The target was the addiction module toxin RelE from Chloroflexota.

Target sequence: MKIELQYRGQKFNIYAIINDDGRCPSIDFLEQVKQNDPASHKSLVNLYTRHADHGPIKNIRKSRLLRGNLLEFKSRQGDRILYFYLPAGKTILTNGFHKGVPAETEYRKAERMREQFLREGENV

Starting nanobody (both chains numbered sequentially): QVQLVESGGALVQPGGSLRLSCAASGFDVSLYSVRWYRQAPGKEREWVAGMTYIEGFTSYEDSVKGRFTISRDDARNTVYLQMNSLKPEDTAVYYCNVYLGKYYWGQGTQVTVSS

The two are predicted to dock like this:
């Protein structure tokens, strides 16, 4: 499991998880949103680029801590990208989902990706 | 009909250079993230490099960083992988991919680095 740079900012660099099979769930989601709801795509990209350049988003309707070390960016349209932090100013995107999708399943998916990534980085 | 066709694979000596091409048809390559992978005999396919659709940022697997460069020619609808300082461990079939509602892969191009 690898991370791929998506955006270089003044405060954070944004990375996306690449699974071993070559899938990139967060960016694949963004590309789908771009096709189906361009305003929502713009909203999400603006959130993570603003986070990268200026620091964490203060408005809890746009970004918030969900539980433990899992956070979200949320577009005005209700589309979400899940993320976590690593040291040295890294923000790691895991997966995204639409409003109305069972959020708990997506939270667990993000937590499994984070656990696997951290375990592999510890030479497991 | 989305297609990716890799080319430019060859036999080269250690320290040599190659440029691989990923020619795309059926979509505009500048609007999607395109990634290079490689698969050595008996091993799993591994990610090598990527170029994002937002801003064209590039990323590399640690073992190729500084030696490989991904680039894009929008006029030719083609993504390149420039490979310098090639080592025997770079021997593999190289693939590009894109996601457009499903994953599309090219057929691959063989790179062999042997003294």
């Amino acid at each position: 499991m690898k991370i791929e740079l998506q955006y270089r900012g003044q405060k954070f660099n944004i990375y996306a998880i690449i699974n071993d099979d070559g899938r990139c769930p967060s960016i694949d989601f963004l590309e789908q949103v771009k096709q189906n709801d361009p305003a929502s795509h713009k909203s999400l990209v603006n959130l993570y680029t603003r986070h990268a350049d200026h620091g964490p988003i203060k408005n809890i309707r746009k970004s918030r801590l969900l539980r433990g070390n899992l956070l979200e960016f949320k577009s005005r349209q209700g589309d979400r990208i899940l993320y976590f932090y690593l040291p040295a100013g890294k923000t790691i995107l895991t997966n995204g989902f639409h409003k109305g999708v069972p959020a708990e399943t997506e939270y667990r998916k993000a937590e499994r990706m984070r656990e696997q990534f951290l375990r592999e980085g510890e030479n497991v | 009909q989305v297609q990716l066709v890799e080319s430019g694979g060859a036999l080269v000596q250690p320290g040599g250079s190659l440029r691989l091409s990923c020619a795309a048809s059926g979509f505009d390559v500048s609007l999607y993230s395109v990634r290079w992978y490689r698969q050595a005999p008996g091993k799993e396919r591994e990610w090598v490099a990527g170029m994002t659709y937002i801003e064209g940022f590039t990323s590399y697997e640690d073992s190729v960083k500084g030696r490989f460069t991904i680039s894009r020619d929008d006029a030719r609808n083609t993504v390149y992988l420039q490979m310098n300082s090639l080592k025997p461990e770079d021997t593999a079939v190289y693939y590009c991919n894109v996601y457009l509602g499903k994953y599309y892969w090219g057929q691959g191009t063989q790179v062999t680095v042997s003294s």

All structures and binding outcomes described here came from computation, not measurement.

## Mutant 1

The Arg35 to Lys mutant was predicted to lose affinity relative to the starting nanobody, which remained the template. Neither could be placed reliably on the target, so no contact explained this CDR1 result.

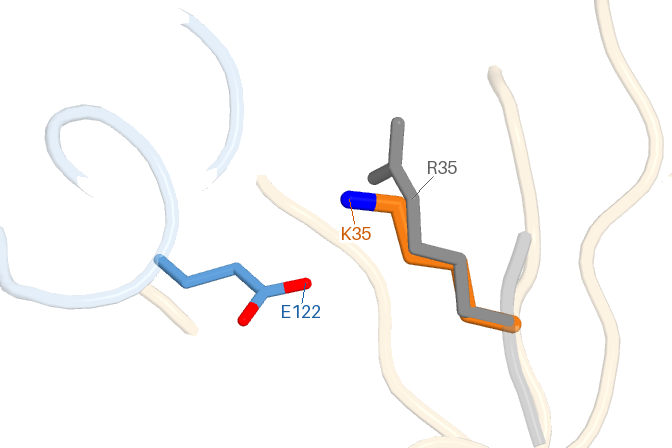
Arg35 to Lys near target Glu122, with the old binder overlaid on the new pose (old side chain gray, new orange, target blue). Throughout, dashed lines are the polar contacts of just the one model drawn; some don't hold up in repeat predictions, and the text doesn't count them.

## Mutant 2

When Thr58 to Ile was applied in CDR2, predicted binding weakened, and the template was kept. The mutation removed a hydroxyl, but with both poses uncertain, the cause was unclear.

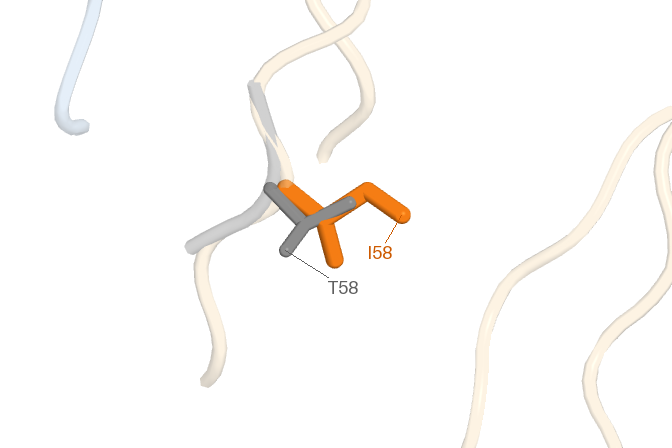
Thr58 to Ile, with no target residue close enough to draw.

## Mutant 3

Modelling placed Leu100 to Asn above the template, which it replaced. A defined pose emerged, with this CDR3 residue hydrogen-bonded to target Gln35. A polar side chain probably suited the glutamine's amide better than leucine did.

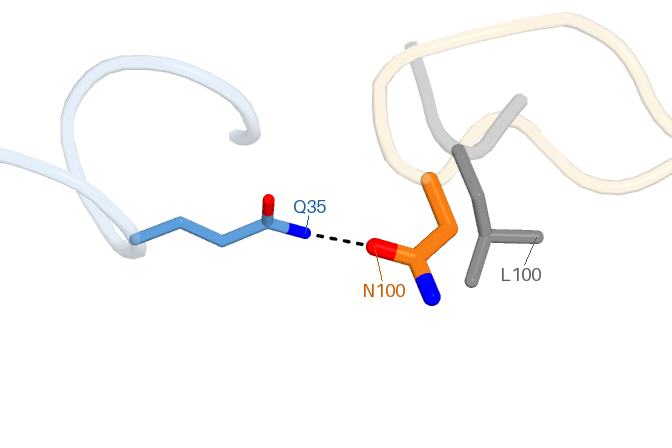
Leu100 to Asn, with target Gln35.

## Mutant 4

With Ser33 to Gly, Arg35 to Val and Tyr53 to Met, predicted affinity came out far behind the template's, and the pose became unreliable. In CDR1, Ser33 had hydrogen-bonded to target Glu31, and Arg35 had formed a salt bridge with target Glu4. In CDR2, Tyr53 had hydrogen-bonded to target His41. None of the replacement side chains could reproduce these bonds, though their individual effects were not separated.

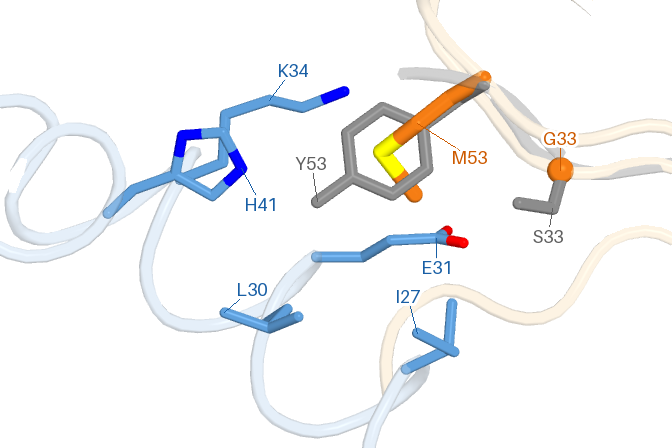
Tyr53 to Met and Ser33 to Gly, overlaid on the template pose, with target Ile27, Glu31, Lys34 and His41.

## Mutant 5

The mutant combining Thr52 to His and Tyr99 to His was expected to bind far more weakly than the template. Thr52 in CDR2 had hydrogen-bonded to target Gln6, and Tyr99 in CDR3 had rested against target Asp28. No dependable pose remained. Crowding at 52 or a smaller ring at 99 could have been responsible.

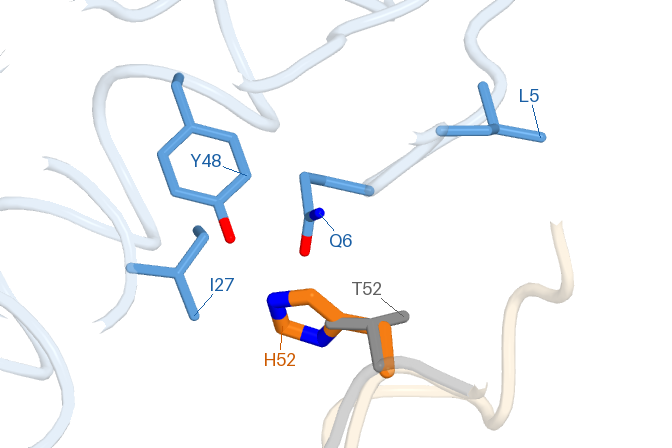
Thr52 to His, overlaid on the template pose, with target Leu5, Gln6, Ile27 and Tyr48.

## Mutant 6

The Tyr103 to Glu mutant lost much of its predicted affinity, along with a defined pose. This CDR3 tyrosine had lain against target Arg23 and Asp28, hydrogen-bonding to the latter. Glutamate removed the ring and probably brought a repelling charge near Asp28.

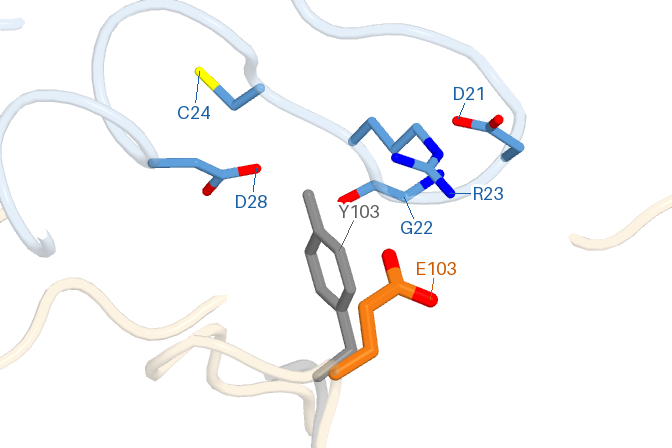
Tyr103 to Glu, overlaid on the template pose, with target Arg23, Cys24 and Asp28.

## Mutant 7

When Tyr99 to Asn was applied alone, modelled binding weakened sharply and the pose became uncertain. The short amide probably could not replace the broad surface that tyrosine had presented to target Asp28.

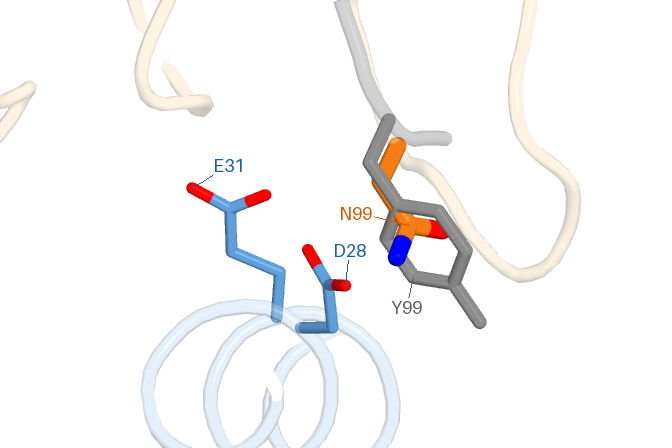
Tyr99 to Asn, with target Asp28 and Glu31.

## Mutant 8

The prediction for Leu31 to Arg with Tyr99 to Trp fell far below the template, without a credible pose. Leu31 in CDR1 had made a backbone hydrogen bond with target Lys34, which arginine might repel. Tryptophan might have been too bulky beside target Asp28. Neither effect was isolated.

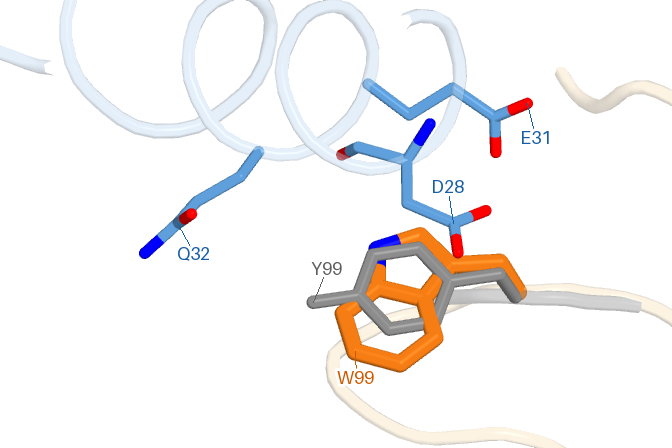
Tyr99 to Trp, overlaid on the template pose, with target Asp28, Glu31 and Gln32.

## Mutant 9

With Asp28 to Thr and Tyr32 to Leu, both in CDR1, computed affinity came out far ahead, and this mutant became the template. Binder position 28 made no persistent contact in either form. Tyr32 had grazed target Glu31 and Gln35, and leucine grazed only Glu31. In the framework, Tyr37 and Trp47 gained contacts with target Asp20, while Glu61 kept touching target Lys2 but lost their salt bridge. These modest changes did not explain so large a gain.

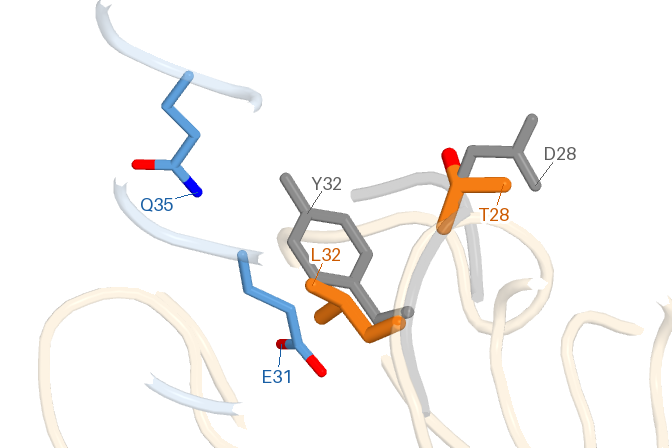
Tyr32 to Leu and Asp28 to Thr, with target Glu31 and Gln35.

## Mutant 10

The mutant carrying Leu31 to Asp and Thr52 to Ser was predicted to bind more tightly than the template and succeeded it. Ser52 hydrogen-bonded to target Gln6, which threonine had only touched in the preceding template. Asp31, like leucine, just brushed target Lys34, although its charge may have suited that neighbor. Binder Glu61 regained its salt bridge, and Tyr37 bonded to the backbone of target Gly22 as the Asp20 contacts disappeared.

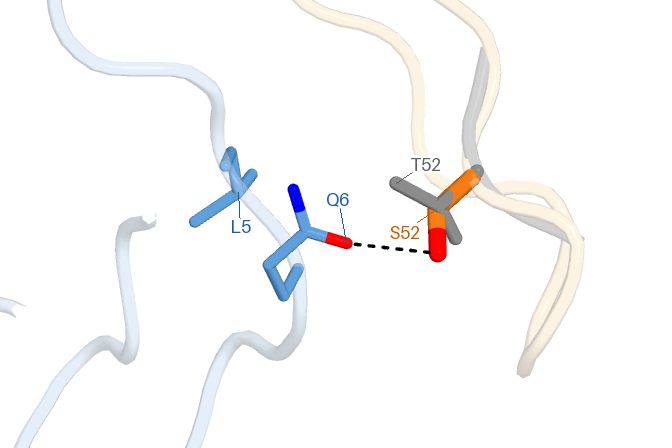
Thr52 to Ser, with target Leu5 and Gln6.

## Mutant 11

The Ser52 to Thr and Tyr103 to Ile mutant suffered a large loss of predicted affinity. Thr52 touched target Glu4 and Gln6 but lacked serine's hydrogen bond. Ile103 still met target Arg23 but no longer engaged Asp28, and binder Trp47 lost its hydrogen bond to target Glu4. Since earlier templates had tolerated Thr52, losing the tyrosine was plausibly the greater cost.

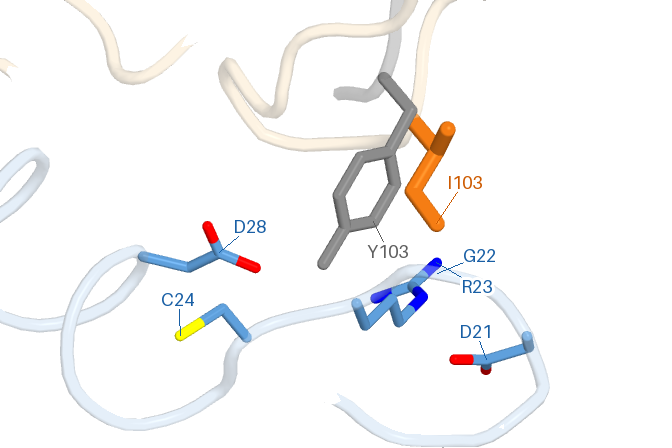
Tyr103 to Ile, with target Arg23, Cys24 and Asp28.

## Mutant 12

When Tyr53 to Val was applied, modelled binding weakened greatly. Tyrosine had contacted target Ile27, Glu31 and His41, hydrogen-bonding to the histidine, whereas valine only skimmed Glu31 and Lys34. Nearby, binder Ser52 lost its bond to target Gln6. Tyrosine's reach and hydroxyl therefore appeared to help seat CDR2.

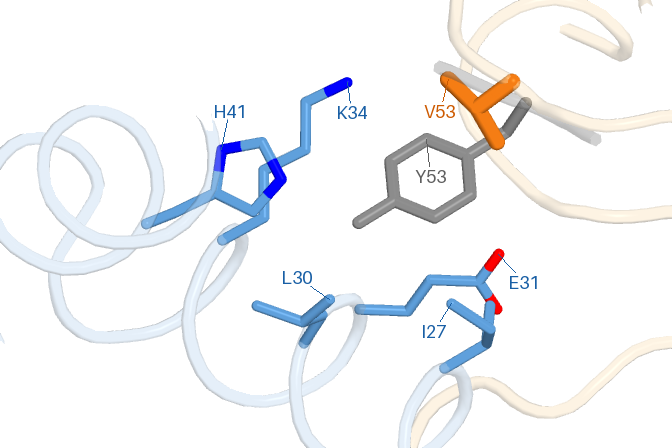
Tyr53 to Val, with target Ile27, Glu31, Lys34 and His41.

## Mutant 13

Modelling put Arg35 to Pro with Ser59 to Asp far below the template and gave no trustworthy pose. Arg35 had contacted target Ile18 and Cys24 and paired with Glu4. Ser59 in CDR2 had touched the same glutamate and bonded to the backbone of target Leu5. Removing a positive charge and adding a negative one near Glu4 was probably unfavorable, and proline may have distorted the binder's strand.

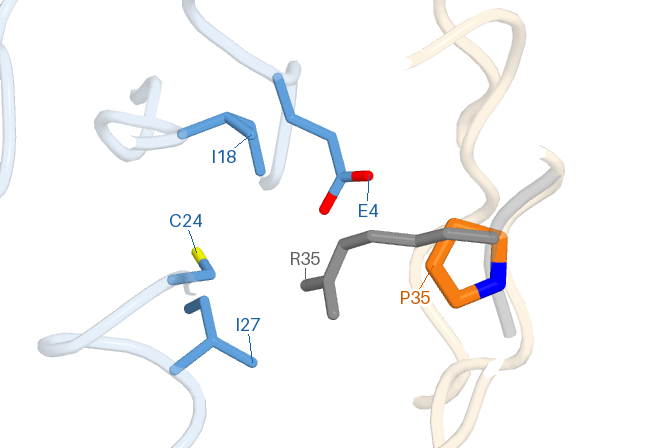
Arg35 to Pro, overlaid on the template pose, with target Glu4, Ile18, Cys24 and Ile27.

## Mutant 14

The predicted affinity of Ser59 to Trp came out far behind the template's. Tryptophan lay against target Glu4 and Gln6 but gave up the hydrogen bond to the Leu5 backbone. Binder Arg35 also lost its packing with target Glu4, Ile18 and Cys24, suggesting that the large ring had pried this region apart.

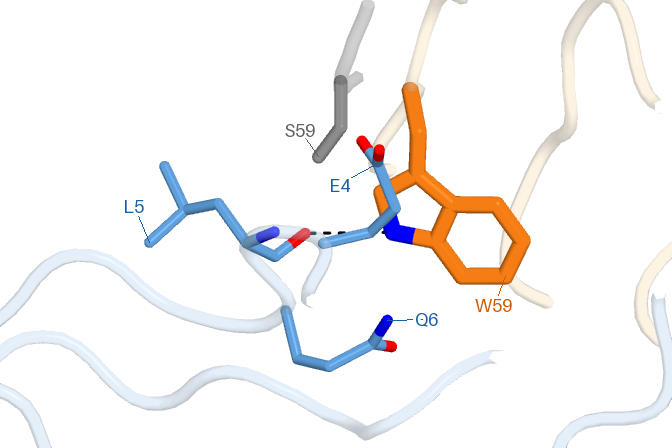
Ser59 to Trp, with target Glu4, Leu5 and Gln6.

## Mutant 15

The mutant with Tyr53 to Leu and Phe57 to Tyr was expected to bind much more weakly than the template. Leu53 retained target Glu31 but lost Ile27 and His41. In the same loop, Phe57 had covered the target strand from Leu5 to Arg8, and tyrosine kept all of this except Gln6. The resemblance to the valine mutant pointed to position 53, without clearing Tyr57.

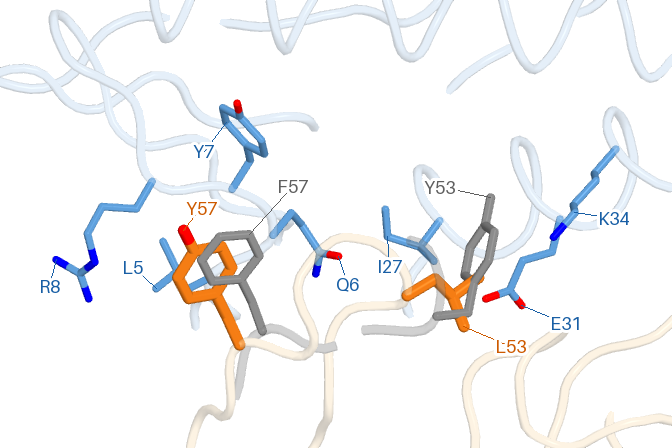
Phe57 to Tyr and Tyr53 to Leu, with target Leu5 through Arg8, Ile27 and Glu31.

## Mutant 16

The Ser33 to Asn mutant gained predicted affinity and became the template. Serine had bonded only to target Glu31. Asparagine kept the backbone bond there, hydrogen-bonded to target Glu4 and Gln6, and touched Ile27. Its longer amide apparently linked the target's strand and helix. Binder Asp31 also gained a salt bridge and a backbone bond with target Lys34, while Ser52 shifted its bond to the Gln6 backbone.

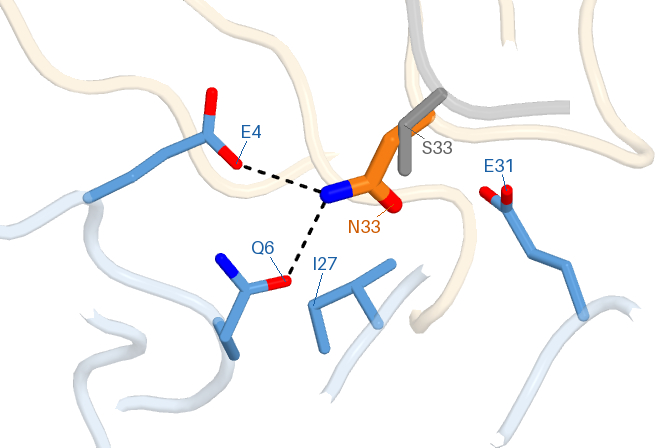
Ser33 to Asn, with target Glu4, Gln6, Ile27 and Glu31.

## Mutant 17

When Glu55 to Gly, Asn100 to Ser and Gly101 to Leu were applied, predicted binding strengthened, and all were carried forward. In CDR2, Gly55 gave up a marginal contact with target Tyr7. In CDR3, Ser100 preserved the hydrogen bond to target Gln35, and Leu101 settled against Gln32 and Gln35, where glycine had made no lasting contact. Binder Tyr99 gained contact with target Glu31 and a hydrogen bond to Gln32. Broader coverage of this helix may have outweighed losses that included the Asp31 salt bridge, but no mutation was tested alone.

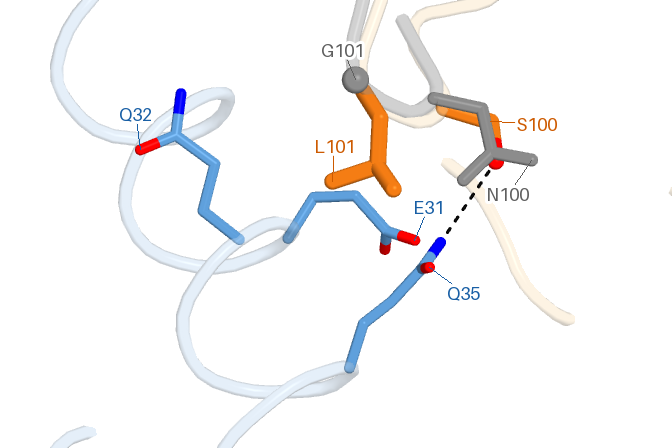
Asn100 to Ser and Gly101 to Leu, with target Glu31, Gln32 and Gln35.

## Mutant 18

The prediction for Asp31 to Thr, Asn33 to Tyr and Tyr53 to Asp lay far below the template, and the pose was no longer reliable. Asp31 had made a backbone bond with target Lys34, Asn33 had bonded to Glu4 and Gln6, and Tyr53 to His41. Tyrosine may have crowded position 33, and aspartate was probably too short at 53.

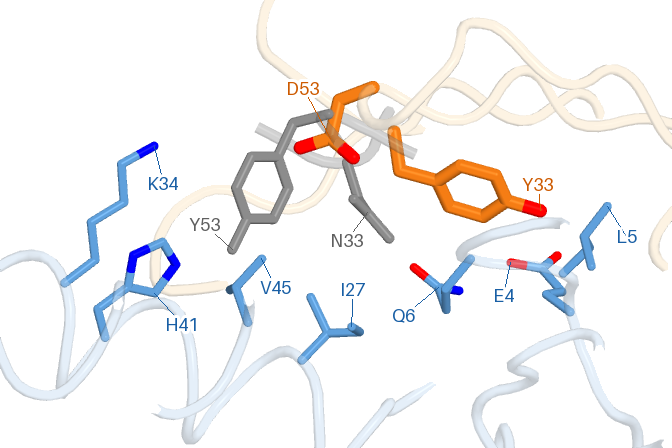
Asn33 to Tyr and Tyr53 to Asp, with target Glu4, Gln6, Ile27 and His41.

## Final design

Mutant 17 was the best overall, with a confidently modelled interface and far stronger predicted binding than the starting nanobody.

Final sequence: QVQLVESGGALVQPGGSLRLSCAASGFTVSDLNVRWYRQAPGKEREWVAGMSYIGGFTSYEDSVKGRFTISRDDARNTVYLQMNSLKPEDTAVYYCNVYSLKYYWGQGTQVTVSS

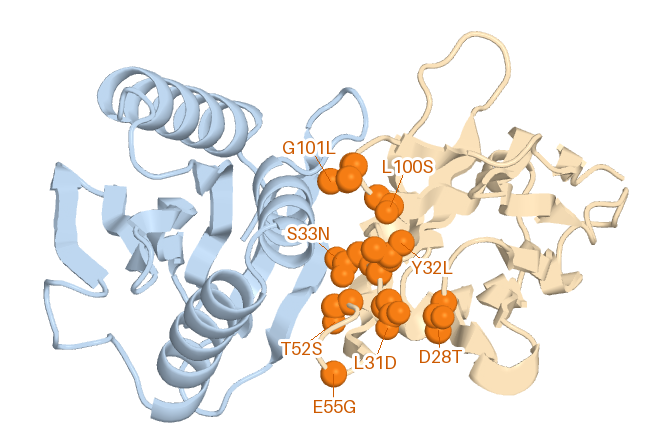
The final complex, with the target pale blue, the binder pale orange and side chains that differ from the start as orange spheres.

## What the predictions favored

Along the target's N-terminal strand, the predictions favored complementary charges and compact polar groups. Binder Arg35 and Glu61 paired with target Glu4 and Lys2, Asn33 bonded to Glu4 and Gln6, and serines at 52 and 59 reached the strand's backbone. Binder Trp47 and Phe57 supplied aromatic packing.

Against the target's helices, they favored binder tyrosines: Tyr53 at His41, Tyr99 at Asp28, Glu31 and Gln32, and Tyr103 at Arg23 and Asp28. Target Gln35 was well served by a small polar residue at binder position 100, with leucine beside it at 101.

The clearest changes to avoid, each tested alone, were shortening Tyr53 or Tyr99, placing an acid at 103 and adding bulk at 59. Every mutant that replaced Arg35 also had weaker predicted binding, although the larger losses involved other mutations too.